Target, a bacterial DUF4440 domain-containing protein: MVLPPELARVLTDYEAYWKAGDAAALARLFTDDGFVLPPGQPLVRGRAAIQKLYTGPGSPLSLRAFAYAMHGKVGYIIGGFSPERGTPDEGKFTLTLRKDKHGRWLIVSDMDNFNRRRP

Starting binder, a nanobody (VHH): QVQLQESGGGLVQAGGSLRLSCAASGRISDDLRVAWFRQTPGKEREFVAAIFWSDGYTLYADSVKGRLTISRGNAKNTVSLQMNVLKPDDTAVYYCAAGLRMTRSKYDYWGQGTQVTVSS

Structure prediction before any mutation:
């Protein structure tokens, strides 16, 4: 799957900031009132809370796109995540996206869960 | 909150075996994922294998499938990496890492590493 450059940037930047442990940069990929919907936990809302959620050392991450769409200023990406390219996906995600007034695509919501069975 | 300590590294001839161990202490929860990564000088850390603490679900990099096995260890709060048919390319510092399942592939806790050297 090949994403349009403006959507591919979202995943590329996410991977880079995740690897760097740059929680502030990760949070700025979201809209001001964006959401992270983690598995088995209450939602996390807003850039400050998202930055707090992602605080910690950087980690390897690979994101793969399976599907996308864009219509006007709204879009989505469906994909999988793994610790490294060439490794089976550890889980999957959906991003809801919105284009801002400067033409940048930002994450409105980021929901994911792991592929493994519940314990 | 979680401390990790690797052991079992050393020098081994190609074709040989080693068993690495990772002892976890501190606040151990059912949500914990434990993984092994490895790193050679001048390269990024490479994923090797992961195991989910609560149910034993495992994940392997393609490069190590069939040769390396991650499992819960016999000792309390340990994870093992059995390494068979070792090759010079397996030479690296091996790190144990752990993270909570609520954040993708994020690993918040890291050990100090143990050197594995495979001679030809």

The site on the target spanned helix residues Tyr14 and Trp18, strand residues including Phe81, Glu90, Asp110, Asp112 and Phe114, several loops, and the tail from Arg116 to Pro119. Residues are numbered sequentially along each chain, not by an antibody scheme. All structures and binding effects here were computed, not measured, and may be mistaken. Each variant was built on and compared with the incumbent, the best design up to that point.

The first variant was Arg104→Ala/Asp108→Thr, both in CDR3. Arg104 had hydrogen-bonded to the target's Tyr14, lain against Trp18, Phe81 and Phe93, and formed salt bridges with Asp110 and Asp112; Asp108 had only grazed the target. The variant was a poorer predicted binder. Ala104 kept just a contact with target Trp18 and a backbone hydrogen bond to Asp112. A methyl group probably could not replace a long, positive side chain among these aromatic and acidic residues.

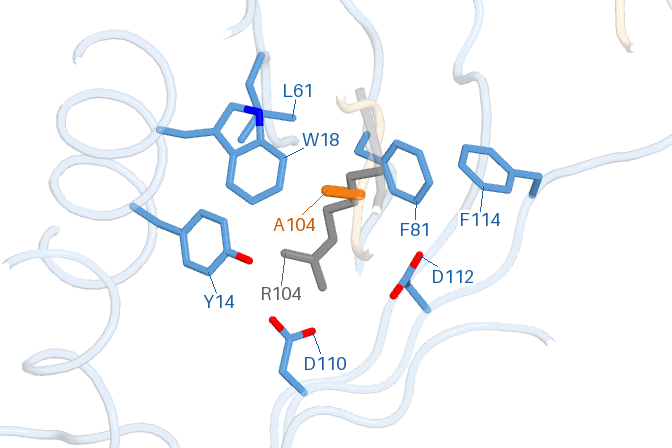
Arg104→Ala near target Trp18, Asp110 and Asp112, with the old side chain gray, the new one orange and target residues blue. Only one of the repeated predictions is pictured each time, with dashes for its possible hydrogen bonds; the description keeps to bonds found in a majority of the models.

Arg104→Gln/Tyr107→Phe changed the same arginine, along with a CDR3 tyrosine whose backbone hydrogen-bonded to target Ser59. This was predicted to impair binding. Phe107 kept that bond, and Gln104 still touched target Trp18 and Phe81 and hydrogen-bonded to Asp110. Both salt bridges were gone, however, suggesting that a neutral amide was an inadequate partner for the aspartates.

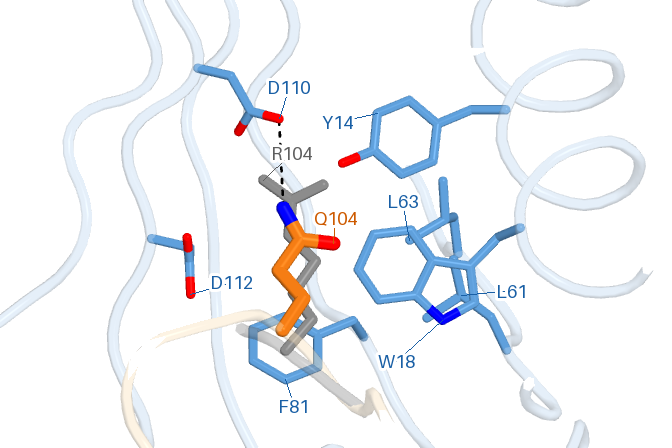
Arg104→Gln near target Trp18, Phe81, Asp110 and Asp112.

Arg104→Pro/Ser105→Lys replaced the arginine and its neighbour, which had hydrogen-bonded to target Glu90. The pair was expected to help, and became the incumbent. Lys105 took over the salt bridges to target Asp110 and Asp112 and lay against Tyr14, Trp18, Leu61, Leu63 and Phe81, while Pro104 settled against Pro39, Phe81, Asp112 and Phe114. The arginine was apparently dispensable once another residue supplied the charge, leaving position 104 free to make further nonpolar contacts.

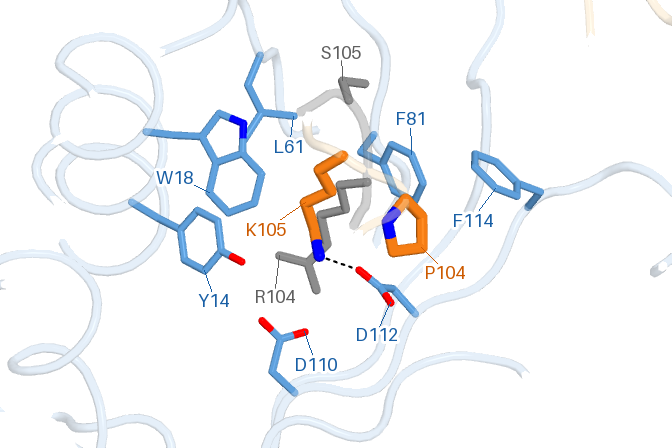
Arg104→Pro/Ser105→Lys among target Trp18, Phe81, Asp110, Asp112 and Phe114.

Next came Leu32→Phe/Met102→Ser. Leu32, in CDR1, had made no lasting contact, whereas Met102, in CDR3, had touched target Gln41 and Leu53. The result was a better predicted binder, and both substitutions were carried forward. Phe32 made no lasting contact either, and Ser102 retained only target Gln41, so the contacts did not explain the gain.

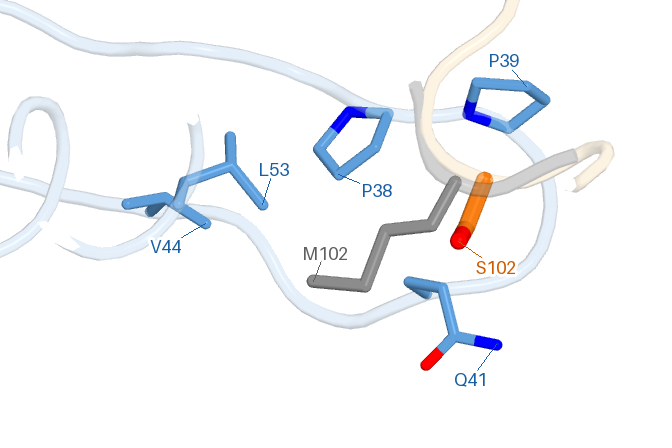
Met102→Ser near target Gln41 and Leu53.

Thr103→Tyr/Lys105→Pro altered a CDR3 threonine resting on target Leu53 and the lysine paired with the two aspartates. Predicted binding fell sharply. Both new residues touched target Phe81, and Pro105 kept a backbone hydrogen bond to Trp18, but the salt bridges and most of the lysine's packing vanished. Leaving the aspartates unpaired was a likely cause, though the tyrosine may have contributed.

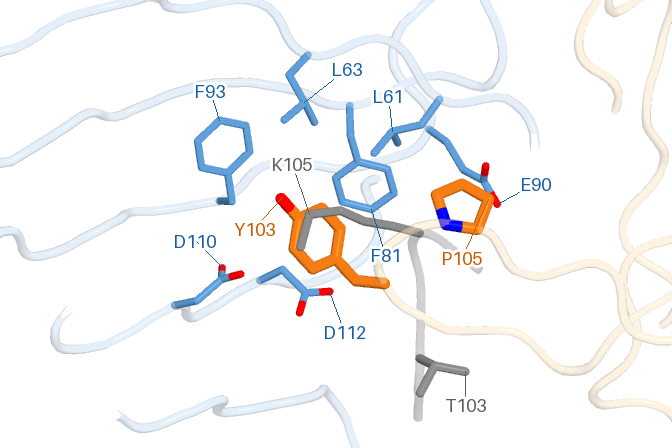
Thr103→Tyr/Lys105→Pro near target Phe81, Asp110 and Asp112.

In Arg101→Ser/Lys105→Gly, the lysine was changed together with a CDR3 arginine that had leaned on target Phe114. This variant was a far poorer predicted binder. Ser101 only brushed the target, and Gly105 held nothing but the backbone bond to target Trp18. That bond had survived with both proline and glycine, which suggested that the value of Lys105 lay in its side chain.

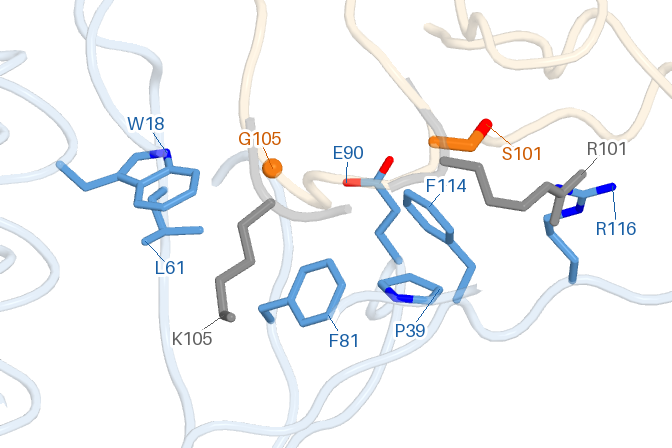
Arg101→Ser/Lys105→Gly near target Trp18, Phe81 and Phe114.

Phe52→Leu/Leu59→Val shrank two CDR2 residues, which had rested on target Phe114 and Glu90, respectively. The changes were expected to hurt considerably. Leu52 still reached target Phe114 and also touched Arg116, while Val59 exchanged Glu90 for Pro88. Smaller side chains may have fitted less snugly, but these modest shifts did not account for so large a drop.

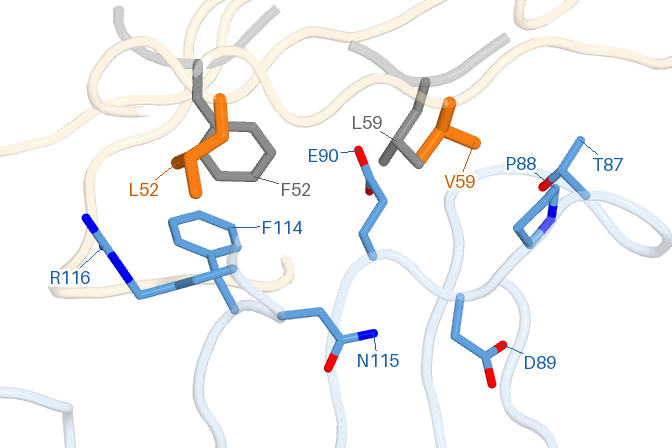
Phe52→Leu/Leu59→Val near target Pro88, Glu90, Phe114 and Arg116.

Also in CDR2, Tyr57→Lys/Leu59→Ile replaced a tyrosine lying against target Arg116 and the leucine on Glu90. Binding was predicted to weaken. Ile59 kept target Glu90 and added Pro88, but Lys57 found no stable partner. The binder's Asp55 also lost its salt bridge to target Arg116, although binder Ser54 gained a hydrogen bond to it. An aromatic ring plausibly suited that arginine better than another positive charge did.

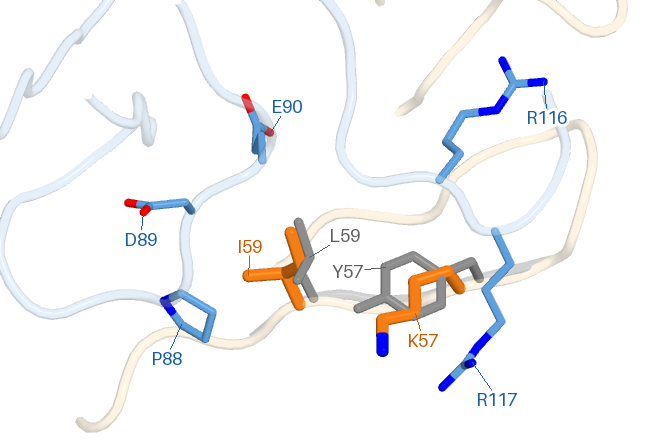
Tyr57→Lys/Leu59→Ile near target Pro88, Glu90 and Arg116.

Ile28→Thr/Arg101→Tyr combined a CDR1 position that made no lasting contact with the arginine on target Phe114. It was predicted to improve binding and became the new incumbent. Thr28 stayed out of the interface, while Tyr101 touched target Pro39, Phe114 and Arg118. CDR1 now engaged too: the backbone of Ser29 hydrogen-bonded to target Arg118, and Phe32 met Phe114 and Arg116. Trading a positive charge for a ring may have let the arginine-rich tail settle against the binder, although an indirect effect of Thr28 could not be excluded.

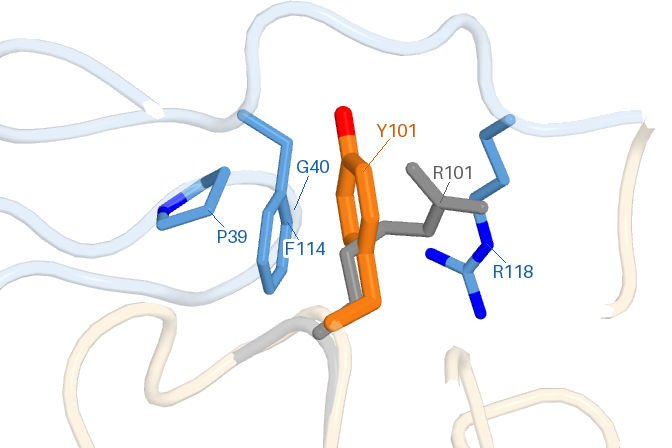
Arg101→Tyr near target Pro39, Phe114 and Arg118.

Phe32→Leu/Tyr101→Leu exchanged two rings that, between them, contacted target Pro39, Phe114 and Arg116 through Arg118. The outcome was a poorer predicted binder. Leu32 had no persistent contact, Leu101 touched only target Phe114, and the binder's Ser29 and Ser54 lost their hydrogen bonds to the tail. Flat aromatic faces can stack against arginine, so hydrophobicity alone was probably not enough here.

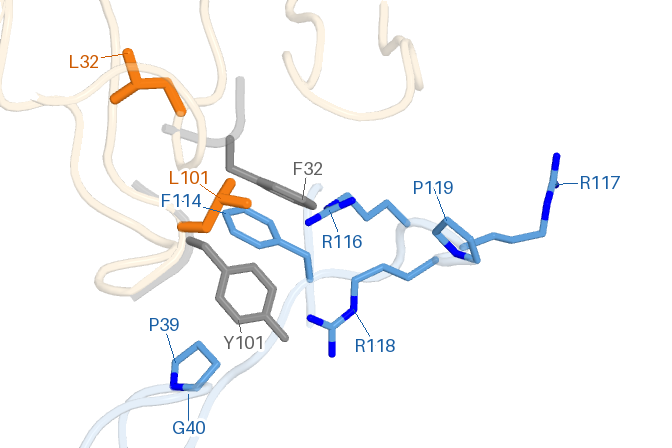
Phe32→Leu/Tyr101→Leu beside target Phe114, Arg116 and Arg118.

In Asp30→Tyr/Pro104→Gln, the CDR1 aspartate had formed a salt bridge with target Arg118, and the proline had nestled against Pro39, Phe81 and Asp112 through Phe114. This combination was expected to hurt. Tyr30 merely skimmed target Pro119, and the binder's Ser29 and Phe32 both lost Arg118. Gln104 touched target Pro38 and hydrogen-bonded to Asp112, but gave up the proline's nonpolar contacts. Either the looser tail or the lost packing could have been responsible.

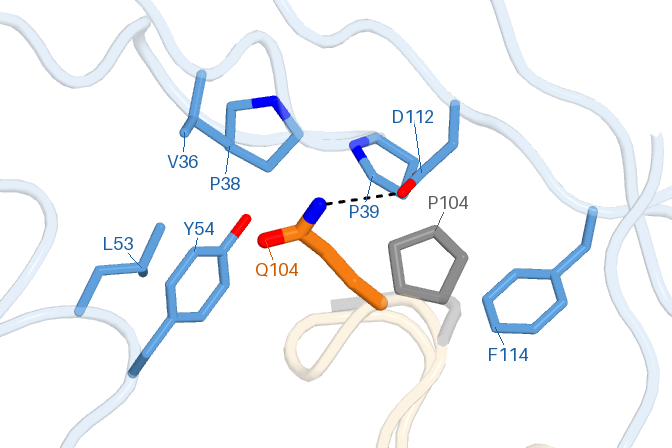
Pro104→Gln near target Pro38, Pro39, Asp112 and Phe114.

Tyr101→Leu/Lys105→Gly changed the ring beside target Arg118 and the lysine bridging Asp110 and Asp112. It was predicted to impair binding severely. Leu101 again reached only target Phe114, Gly105 kept only its backbone bond to Trp18, and CDR1 lost contacts with the tail. The drop exceeded that of the earlier Leu101 variant, consistent with a heavy cost for removing the lysine.

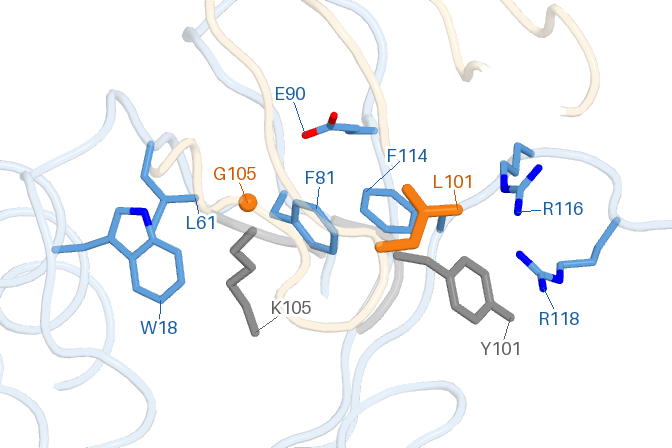
Tyr101→Leu/Lys105→Gly near target Trp18, Phe81, Phe114 and Arg118.

Phe32→Trp/Tyr107→Thr enlarged the ring lying on target Phe114 and the tail, and shortened a tyrosine that by now packed against and hydrogen-bonded to target Glu90. The variant was a much poorer predicted binder. Trp32 kept all the phenylalanine's partners and added target Pro119, but Thr107 retained only the backbone bond to Ser59. The binder's Ser29 and framework Arg45 also lost hydrogen bonds. Losing target Glu90 may have mattered, or the bulkier tryptophan may have shifted the fit.

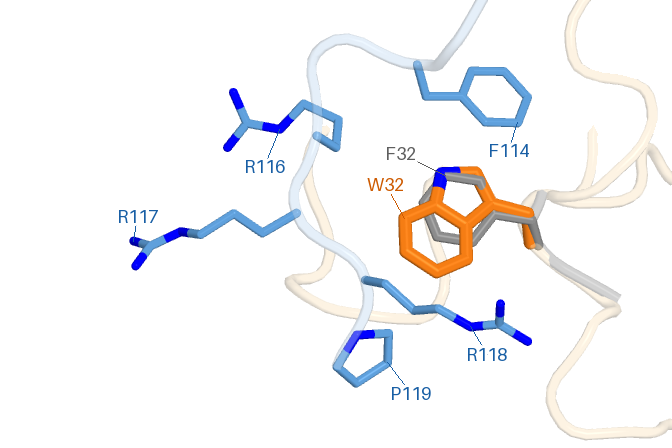
Phe32→Trp beside target Phe114 and Arg116 through Pro119.

Ser54→Ala/Asp55→Gly acted on CDR2, where the serine had hydrogen-bonded to the backbone of target Arg117 and touched Pro119, and the aspartate had formed a salt bridge with Arg116. A large loss of binding was predicted. Neither new residue held on to the target, and the binder's Ser29 and Phe32 lost contacts as well. These polar groups seemed to help secure the tail for CDR1, though glycine might also have loosened the loop.

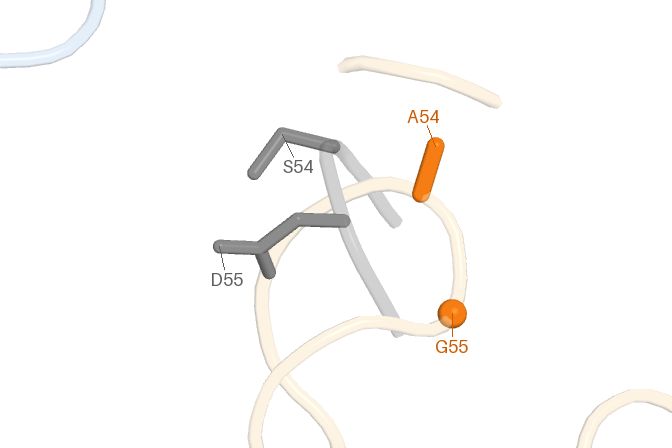
Ser54→Ala/Asp55→Gly, with the old binder laid onto the new pose and no target residue close enough to be drawn.

Ser29→Asp/Tyr101→Glu placed acids at two positions that had contacted target Arg118, the serine through its backbone and the tyrosine through packing. This was expected to hurt badly. Glu101 did form salt bridges with target Arg116 and Arg118, but Asp29 made no stable contact, and the binder's Phe32 lost Phe114, Arg116 and Arg117. The new charge pairs, which must compete with water, apparently did not repay the lost aromatic packing.

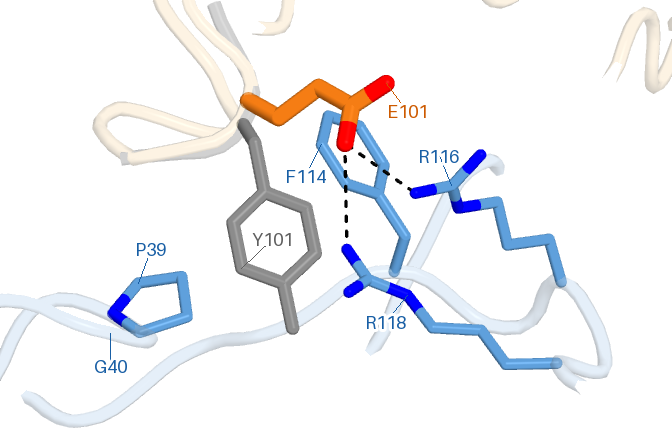
Tyr101→Glu near target Phe114, Arg116 and Arg118.

Ser29→Arg/Pro104→Glu changed the same serine and the proline seated between target Pro39, Phe81 and Phe114. Predicted binding declined. Arg29 had no lasting contact, and Glu104 gave up the nonpolar packing and sat close to target Asp112. Repulsion between the two acids was a likely cost, and an arginine was probably ill suited to the positive tail.

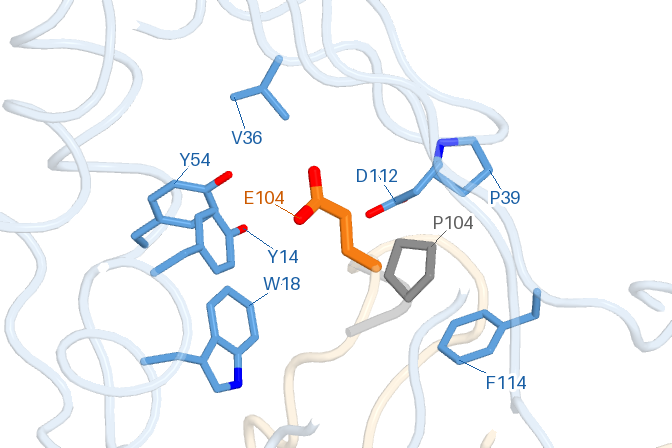
Pro104→Glu near target Pro39, Asp112 and Phe114.

The best design overall therefore carried Ile28→Thr/Leu32→Phe/Arg101→Tyr/Met102→Ser/Arg104→Pro/Ser105→Lys. It was a far better predicted binder than the starting nanobody, and its interface was modelled with confidence.

Final binder: QVQLQESGGGLVQAGGSLRLSCAASGRTSDDFRVAWFRQTPGKEREFVAAIFWSDGYTLYADSVKGRLTISRGNAKNTVSLQMNVLKPDDTAVYYCAAGLYSTPKKYDYWGQGTQVTVSS

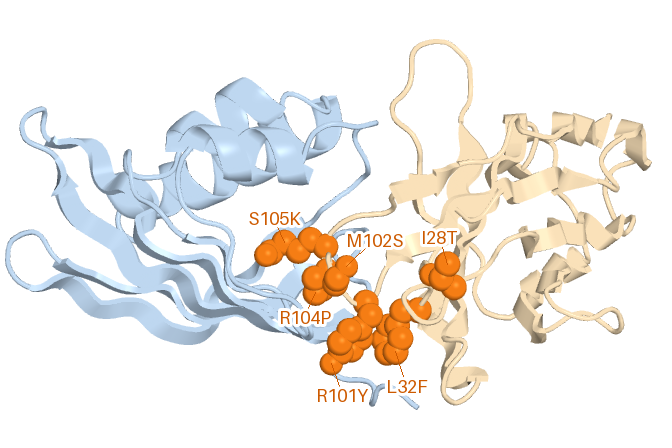
The whole final complex, with the target pale blue, the binder pale orange and the side chains that differ from the start as orange spheres.

Because the substitutions came in pairs, their individual effects remained inferences. The predictions most consistently favored a long, positive side chain reaching target Asp110 and Asp112 past Tyr14, Trp18 and Phe81. Lysine at binder position 105, beside a compact, nonpolar proline at 104, did this best. At target Phe114 and the arginine-rich tail, they favored aromatic rings at binder positions 32, 52, 57 and 101, supported by Ser29, Asp30, Ser54 and Asp55. At target Glu90, they favored keeping the binder's Tyr107 and Leu59. The binder's framework residues Phe37, Phe47 and Trp110 also packed against target loops, but were never varied.

The predictions argued against leaving the target's two aspartates without a positive partner, placing an acid beside them, adding positive charge near the tail, or exchanging the binder's rings for smaller or charged side chains, even when new salt bridges appeared.